# Designing a minibinder against bacterial ThiF

The target, thiamine biosynthesis protein ThiF: MTHGFDLNDPLICEGIIGDGCGGGRLFMVEQNTLKAYDPTTKESHVLLEDIVKPLSISKSVCIVTVVCEDETIEFDLSAMRKI

The starting binder, 63 residues long: NPSPFYILKLMIEKTAGGGIRVIITFKKAESREEARREILEILKRPDLSENMRIFLKEVLEKL

Predicted structure:
């Protein structure tokens, strides 16, 4: 992947340290791609591509949820796959 | 280069784990100065995680 991120309307939520999965990283949808970004190392990892019209992002424990205009996407960080 | 002005809205939510989630929304047609001021205000919070603090400082550099 890449370093840094762009300010092109990203949706961002924080992975809480001690939350079981993904703590210390930010989960963002940037340019239709769900990414895990580590602000300390500045590394970014793609989790899911081709997200259409995302509206919001949230995380609960190991599940990252992206609400879109036409669907809701759930990504399981422990299994590293879309549900 | 010449970015339009941004409206930066920051929303803070408490999580079930007791942490804070910051949601960042960018909108055009507002000033970078307003966005900078909002980020600087959030950075004053003592309950902000170190990782979010690092991230918001990066956002300041990109404005």
């Amino acid at each position: 992947m890449t370093h840094g991120f762009d300010l092109n309307d990203p949706l961002i939520c924080e992975g809480i340290i001690g939350d079981g999965c993904g703590g210390g990283r930010l989960f963002m949808v940037e340019q239709n791609t769900l990414k895990a970004y580590d602000p300390t190392t500045k590394e970014s990892h793609v989790l899911l591509e081709d997200i259409v019209k995302p509206l919001s992002i949230s995380k609960s424990v190991c599940i990252v949820t992206v609400v879109c205009e036409d669907e809701t996407i759930e990504f399981d960080l422990s299994a590293m796959r879309k549900i | 280069n010449p970015s339009p002005f941004y409206i930066l809205k920051l929303m803070i939510e408490k999580t079930a784990g007791g942490g804070i989630r910051v949601i960042i929304t960018f909108k055009k047609a507002e000033s970078r100065e307003e966005a900078r001021r909002e980020i600087l205000e959030i950075l004053k919070r003592p309950d902000l995680s170190e990782n979010m603090r690092i991230f918001l400082k990066e956002v300041l550099e990109k404005l």

The site combines hydrophobic target residues from strands (I12, L26, Y37) and loops (F5, L7, P39) with the charged E14 and K42. The binder's second helix lies across it, presenting N51, M52, I54, F55, E58, V59 and K62, while its strands reach target L7, P10, C13 and I16.

All structures and binding effects here come from computation, not experiment. Each mutant is made from, and compared with, the best design so far, called the reference.

## 1. R21M, N51Y, F55W

Together, R21M, N51Y and F55W give a predicted loss. In the reference, binder F55 nestles among target F5, I12, L26, Y37 and P39. Binder N51 hydrogen-bonds to target T40 and the G24 backbone, and binder R21 to the target K59 backbone. The mutant cannot be placed reliably. Larger rings may crowd the site, but no single edit can be blamed.

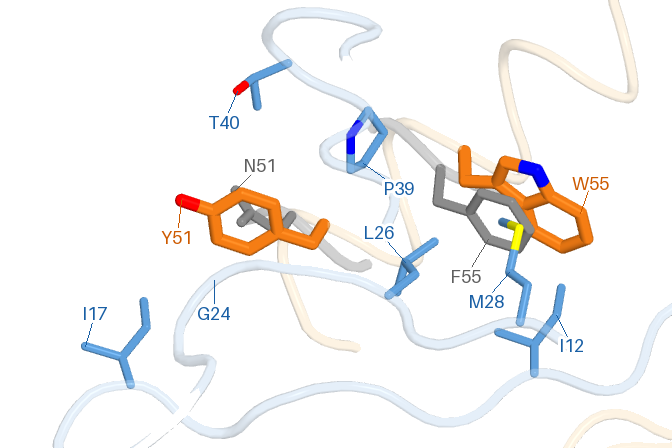
F55W and N51Y near target I12, G24, L26 and P39, with old side chains gray, new ones orange and target residues blue. Here and below, any dashes link polar atoms that lie close in one sampled model; the text counts only contacts that most of the models share.

## 2. K27N, S49N, E58F

The set K27N, S49N and E58F is predicted to be deleterious. Binder E58 originally forms a salt bridge with target K42, hydrogen-bonds to Y37 and rests against F5. Binder S49 hydrogen-bonds to target E14, while binder K27 only grazes target D9. No dependable complex emerges; one possible cause is that phenylalanine cannot make glutamate's polar contacts.

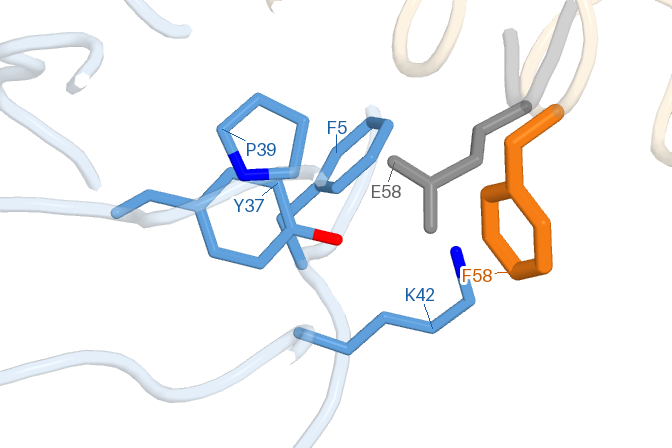
E58F overlaid on the earlier pose, beside target F5, Y37 and K42.

## 3. E58D

Alone, E58D is predicted to be neutral, and it is not kept. The shorter aspartate retains the salt bridge to target K42 but gives up target F5 and Y37. This suggests that the negative charge is enough in this setting.

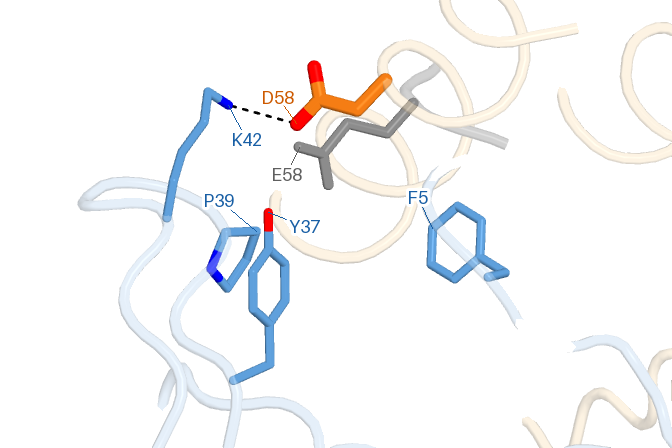
E58D beside target F5, Y37 and K42.

## 4. F55I, E58I

With F55I and E58I, the modelled interface deteriorates. The mutant's placement is uncertain. Isoleucine probably fills less of the hollow around target I12 and L26 than phenylalanine does, and at binder position 58 it offers no charge to target K42.

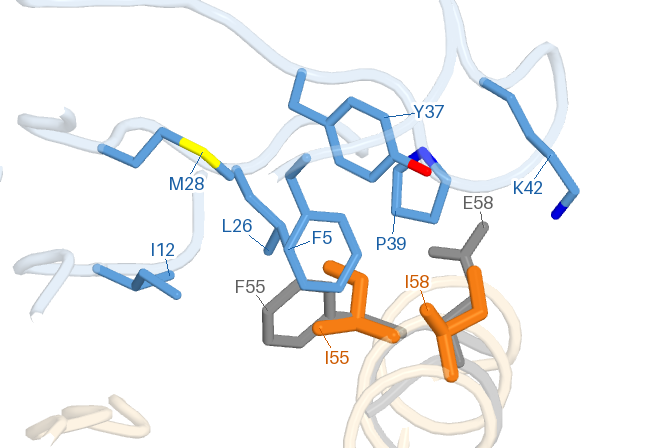
F55I and E58I overlaid on the earlier pose, near target F5, L26, Y37 and K42.

## 5. M52R

Predicted affinity falls with M52R. Binder M52 lies against target E14, so arginine might seem a natural partner, yet the mutant finds no convincing binding mode. Perhaps this spot suits a flexible nonpolar chain and cannot house a bulky, hydrated charge.

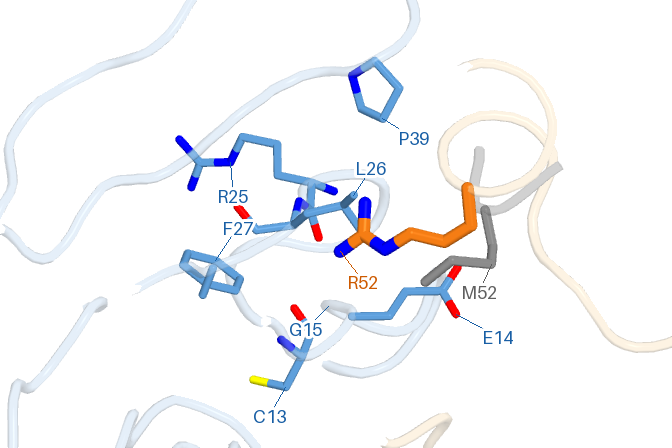
M52R overlaid on the earlier pose, near target E14 and L26.

## 6. I23Q, N51T

Pairing I23Q with N51T brings a predicted gain, and this mutant becomes the reference. Binder position 23 touches the target only lightly before and after. At 51, threonine trades asparagine's hydrogen bonds for packing against target L26 and P39, while staying against G24. Its methyl group plausibly suits this nonpolar patch, although the pair does not isolate it.

Elsewhere, binder Y6, I24 and F55 gain contacts with target N8, I12 and M28 respectively, and binder K62 leaves target L7.

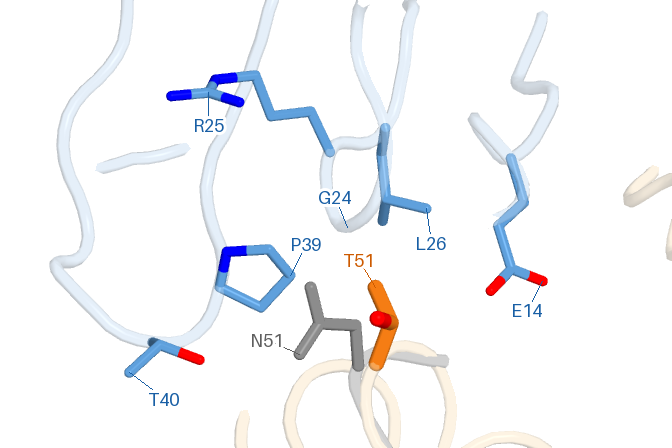
N51T near target G24, L26, P39 and T40.

## 7. K57E

K57E leaves predicted affinity essentially unchanged and is dropped. Neither side chain steadily contacts the target, which may explain why charge reversal is tolerated. Binder K62 stops packing against target F5 at no evident cost.

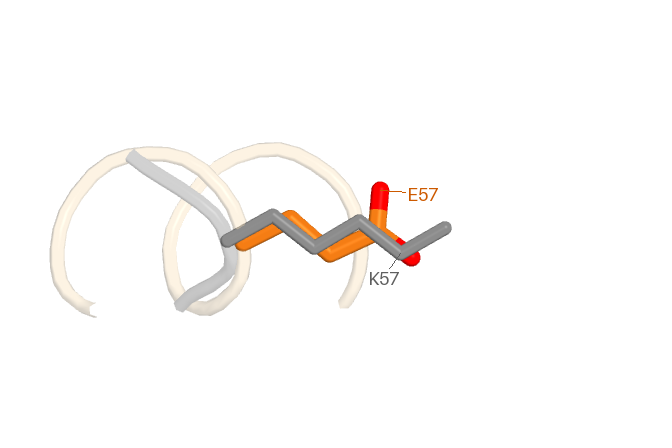
K57E, with no target residue close enough to draw.

## 8. R21Y, E58R

A large predicted loss follows R21Y and E58R. Binder R21 has no lasting contact in this reference, whereas E58 still engages target F5, Y37 and K42. Arginine at 58 could repel that lysine, but with two edits and no trustworthy structure, this remains an inference.

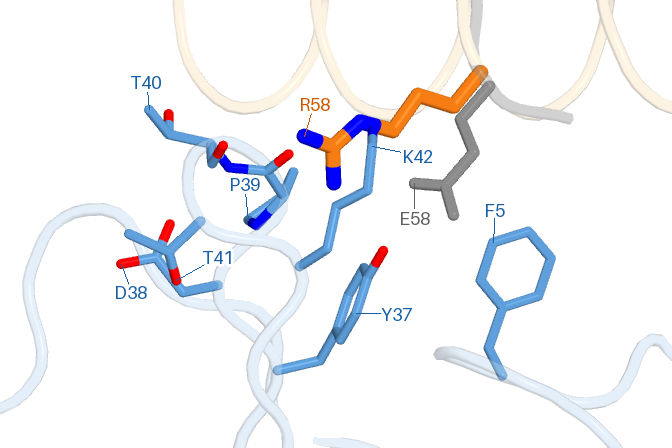
E58R overlaid on the earlier pose, near target F5, Y37 and K42.

## 9. L8P, T25R, I54L

The combination L8P, T25R and I54L is predicted to be beneficial, and all three edits carry forward. Leucine at 54 keeps isoleucine's contact with target P39 and adds T40. Binder R25 brushes target D9, P10 and L11, where threonine made no steady contact, while position 8 stays off the interface.

Broader packing or a positive charge near target D9 could each help. Meanwhile, binder T51 gains target E14, binder F55 loses target P39, and binder E58 and K62 stop packing against target F5.

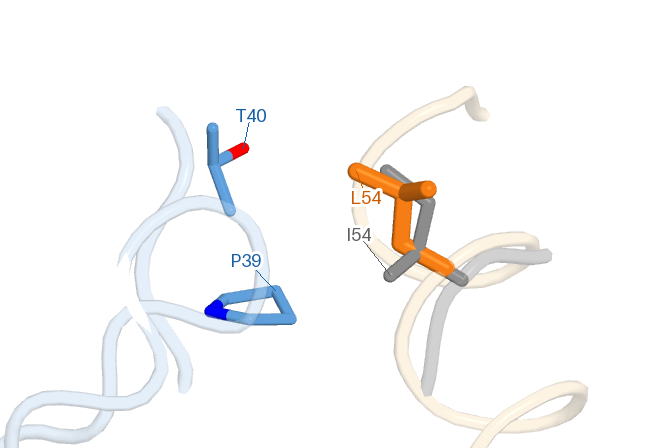
I54L beside target P39 and T40.

## 10. F55I, E58D

Predicted affinity falls sharply with F55I and E58D. In the reference, binder F55 spans target F5, I12, L26, M28 and Y37, and binder E58 hydrogen-bonds to that tyrosine. The mutant has no reliable placement. Since E58D was neutral earlier, suspicion falls on losing the aromatic ring, though the reference has since changed.

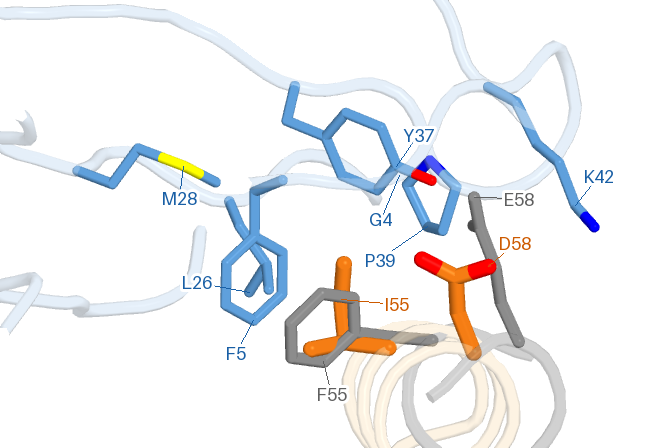
F55I and E58D near target F5, L26, M28, Y37 and K42.

## 11. P2N, M11N

The modelled interface improves with P2N and M11N, making this the new reference. Neither position has a steady target contact before or after. Binder E58 gains packing against target F5 and K42, but the contacts do not explain how these edits help.

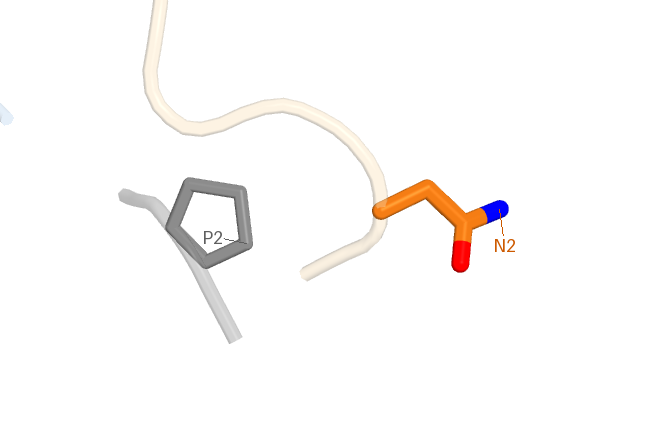
P2N with the old binder overlaid on the new pose and no target residue close enough to draw.

## 12. T51N

The reversion T51N produces a large predicted loss. Asparagine regains a hydrogen bond to the target G24 backbone but gives up threonine's packing against target E14 and L26. Binder R25 also loses a salt bridge to target D9, and binder L54 leaves target T40, although binder F55 regains target P39.

This mutant isolates position 51 and suggests that a snug fit matters more there than a hydrogen bond.

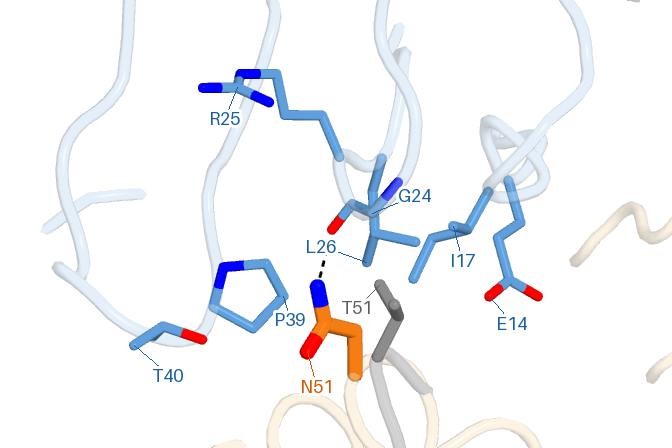
T51N near target E14, G24, L26 and P39.

## 13. T51N, L54M

T51N with L54M is predicted to be strongly deleterious. Both original residues sit against target P39, and the mutant's binding mode is unresolved. Because T51N alone is so costly, methionine's own effect is unknown, beyond its failure to compensate.

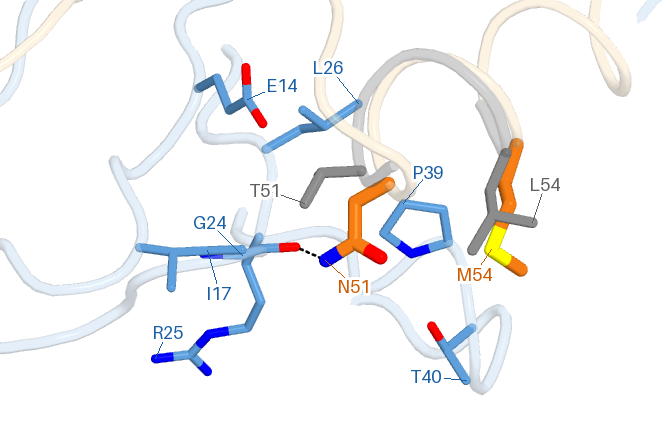
T51N and L54M near target G24, L26, P39 and T40.

## 14. L54F, E58K

With L54F and E58K, the modelled interface deteriorates badly. No credible complex results. Phenylalanine may be too bulky for leucine's place against target P39 and T40, while lysine removes the carboxylate that bonds to target Y37 and may repel target K42.

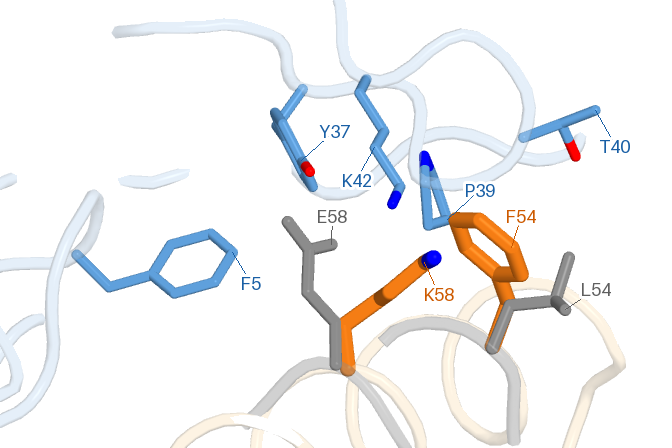
E58K and L54F overlaid on the earlier pose, near target Y37, P39, T40 and K42.

## 15. Q23V, T51S, V59M

Predicted affinity falls steeply with Q23V, T51S and V59M. Valine loses glutamine's hydrogen bond to the target I57 backbone and only skims target I12 and C13. Serine, lacking threonine's methyl group, bonds to the target G24 backbone but loses target E14, L26 and P39. Methionine at 59 keeps valine's contacts with target F5 and L7.

Binder R25 also loses target D9 and L11, and binder I20 loses target I16. The pattern at 51 echoes mutant 12, though the other edits may share the blame.

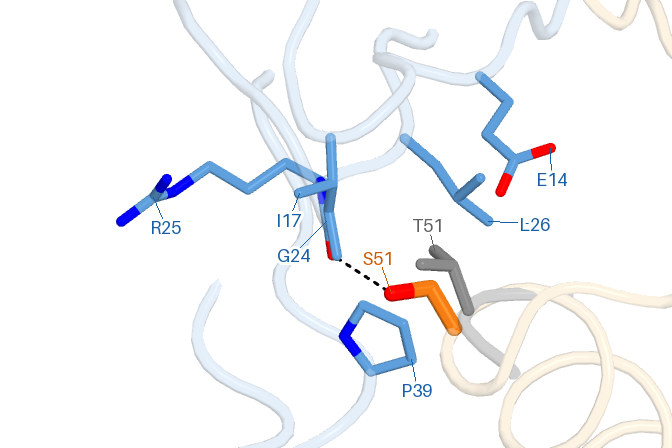
T51S near target E14, G24, L26 and P39.

## 16. I24L

I24L yields a predicted gain and is kept. Both residues lie against target I12 and share a backbone-to-backbone hydrogen bond with it. Leucine's different branching may fit better, but the unchanged contacts leave the reason open.

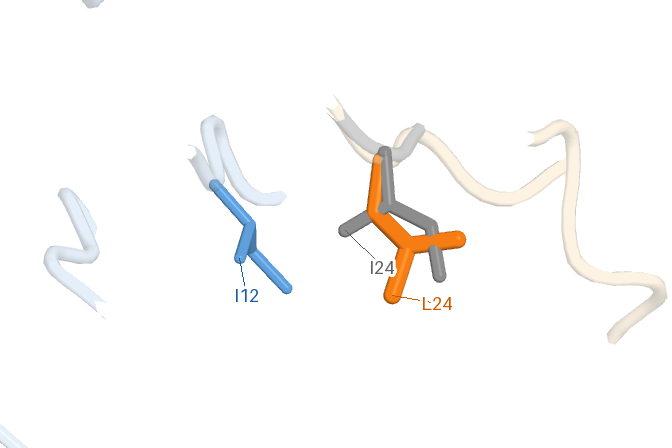
I24L beside target I12.

## The best design

Mutant 16 is the best overall, with a large predicted gain over the start and a confidently modelled interface. It carries P2N, L8P, M11N, I23Q, I24L, T25R, N51T and I54L.

Its sequence: NNSPFYIPKLNIEKTAGGGIRVQLRFKKAESREEARREILEILKRPDLSETMRLFLKEVLEKL

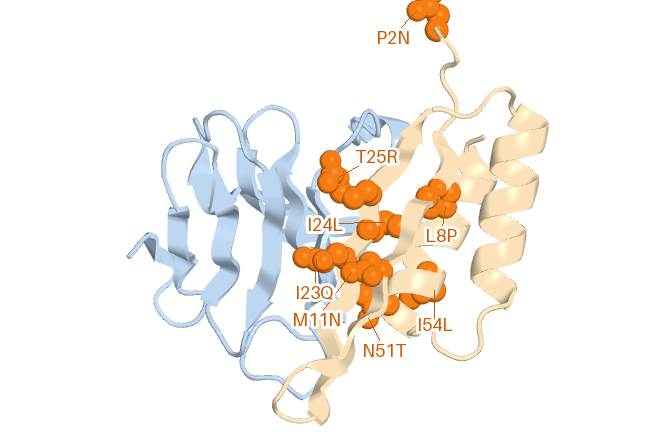
The final complex, with the target pale blue, the binder pale orange and side chains that differ from the start as orange spheres.

## What this target wants

On the binder's second helix, the predictions favor a compact, branched threonine at 51, fitted against target E14, G24, R25, L26 and P39. They also favor phenylalanine at 55 in the hydrophobic hollow, leucine at 54 against target P39 and T40, and an acidic residue at 58 near target Y37 and K42, though these preferences rest mostly on combined edits.

On the second strand, the favored design pairs the backbones of binder V22 and L24 with target E14 and I12, with leucine preferred to isoleucine at 24. Polar links complete the interface: binder Q23 to the target I57 backbone, binder R25 to target D9, and the binder's loop residue S49 to target E14.

The predictions argue most directly against asparagine at 51 and arginine at 52. More tentatively, they disfavor serine or tyrosine at 51, isoleucine or tryptophan at 55, and hydrophobic or positive side chains at 58.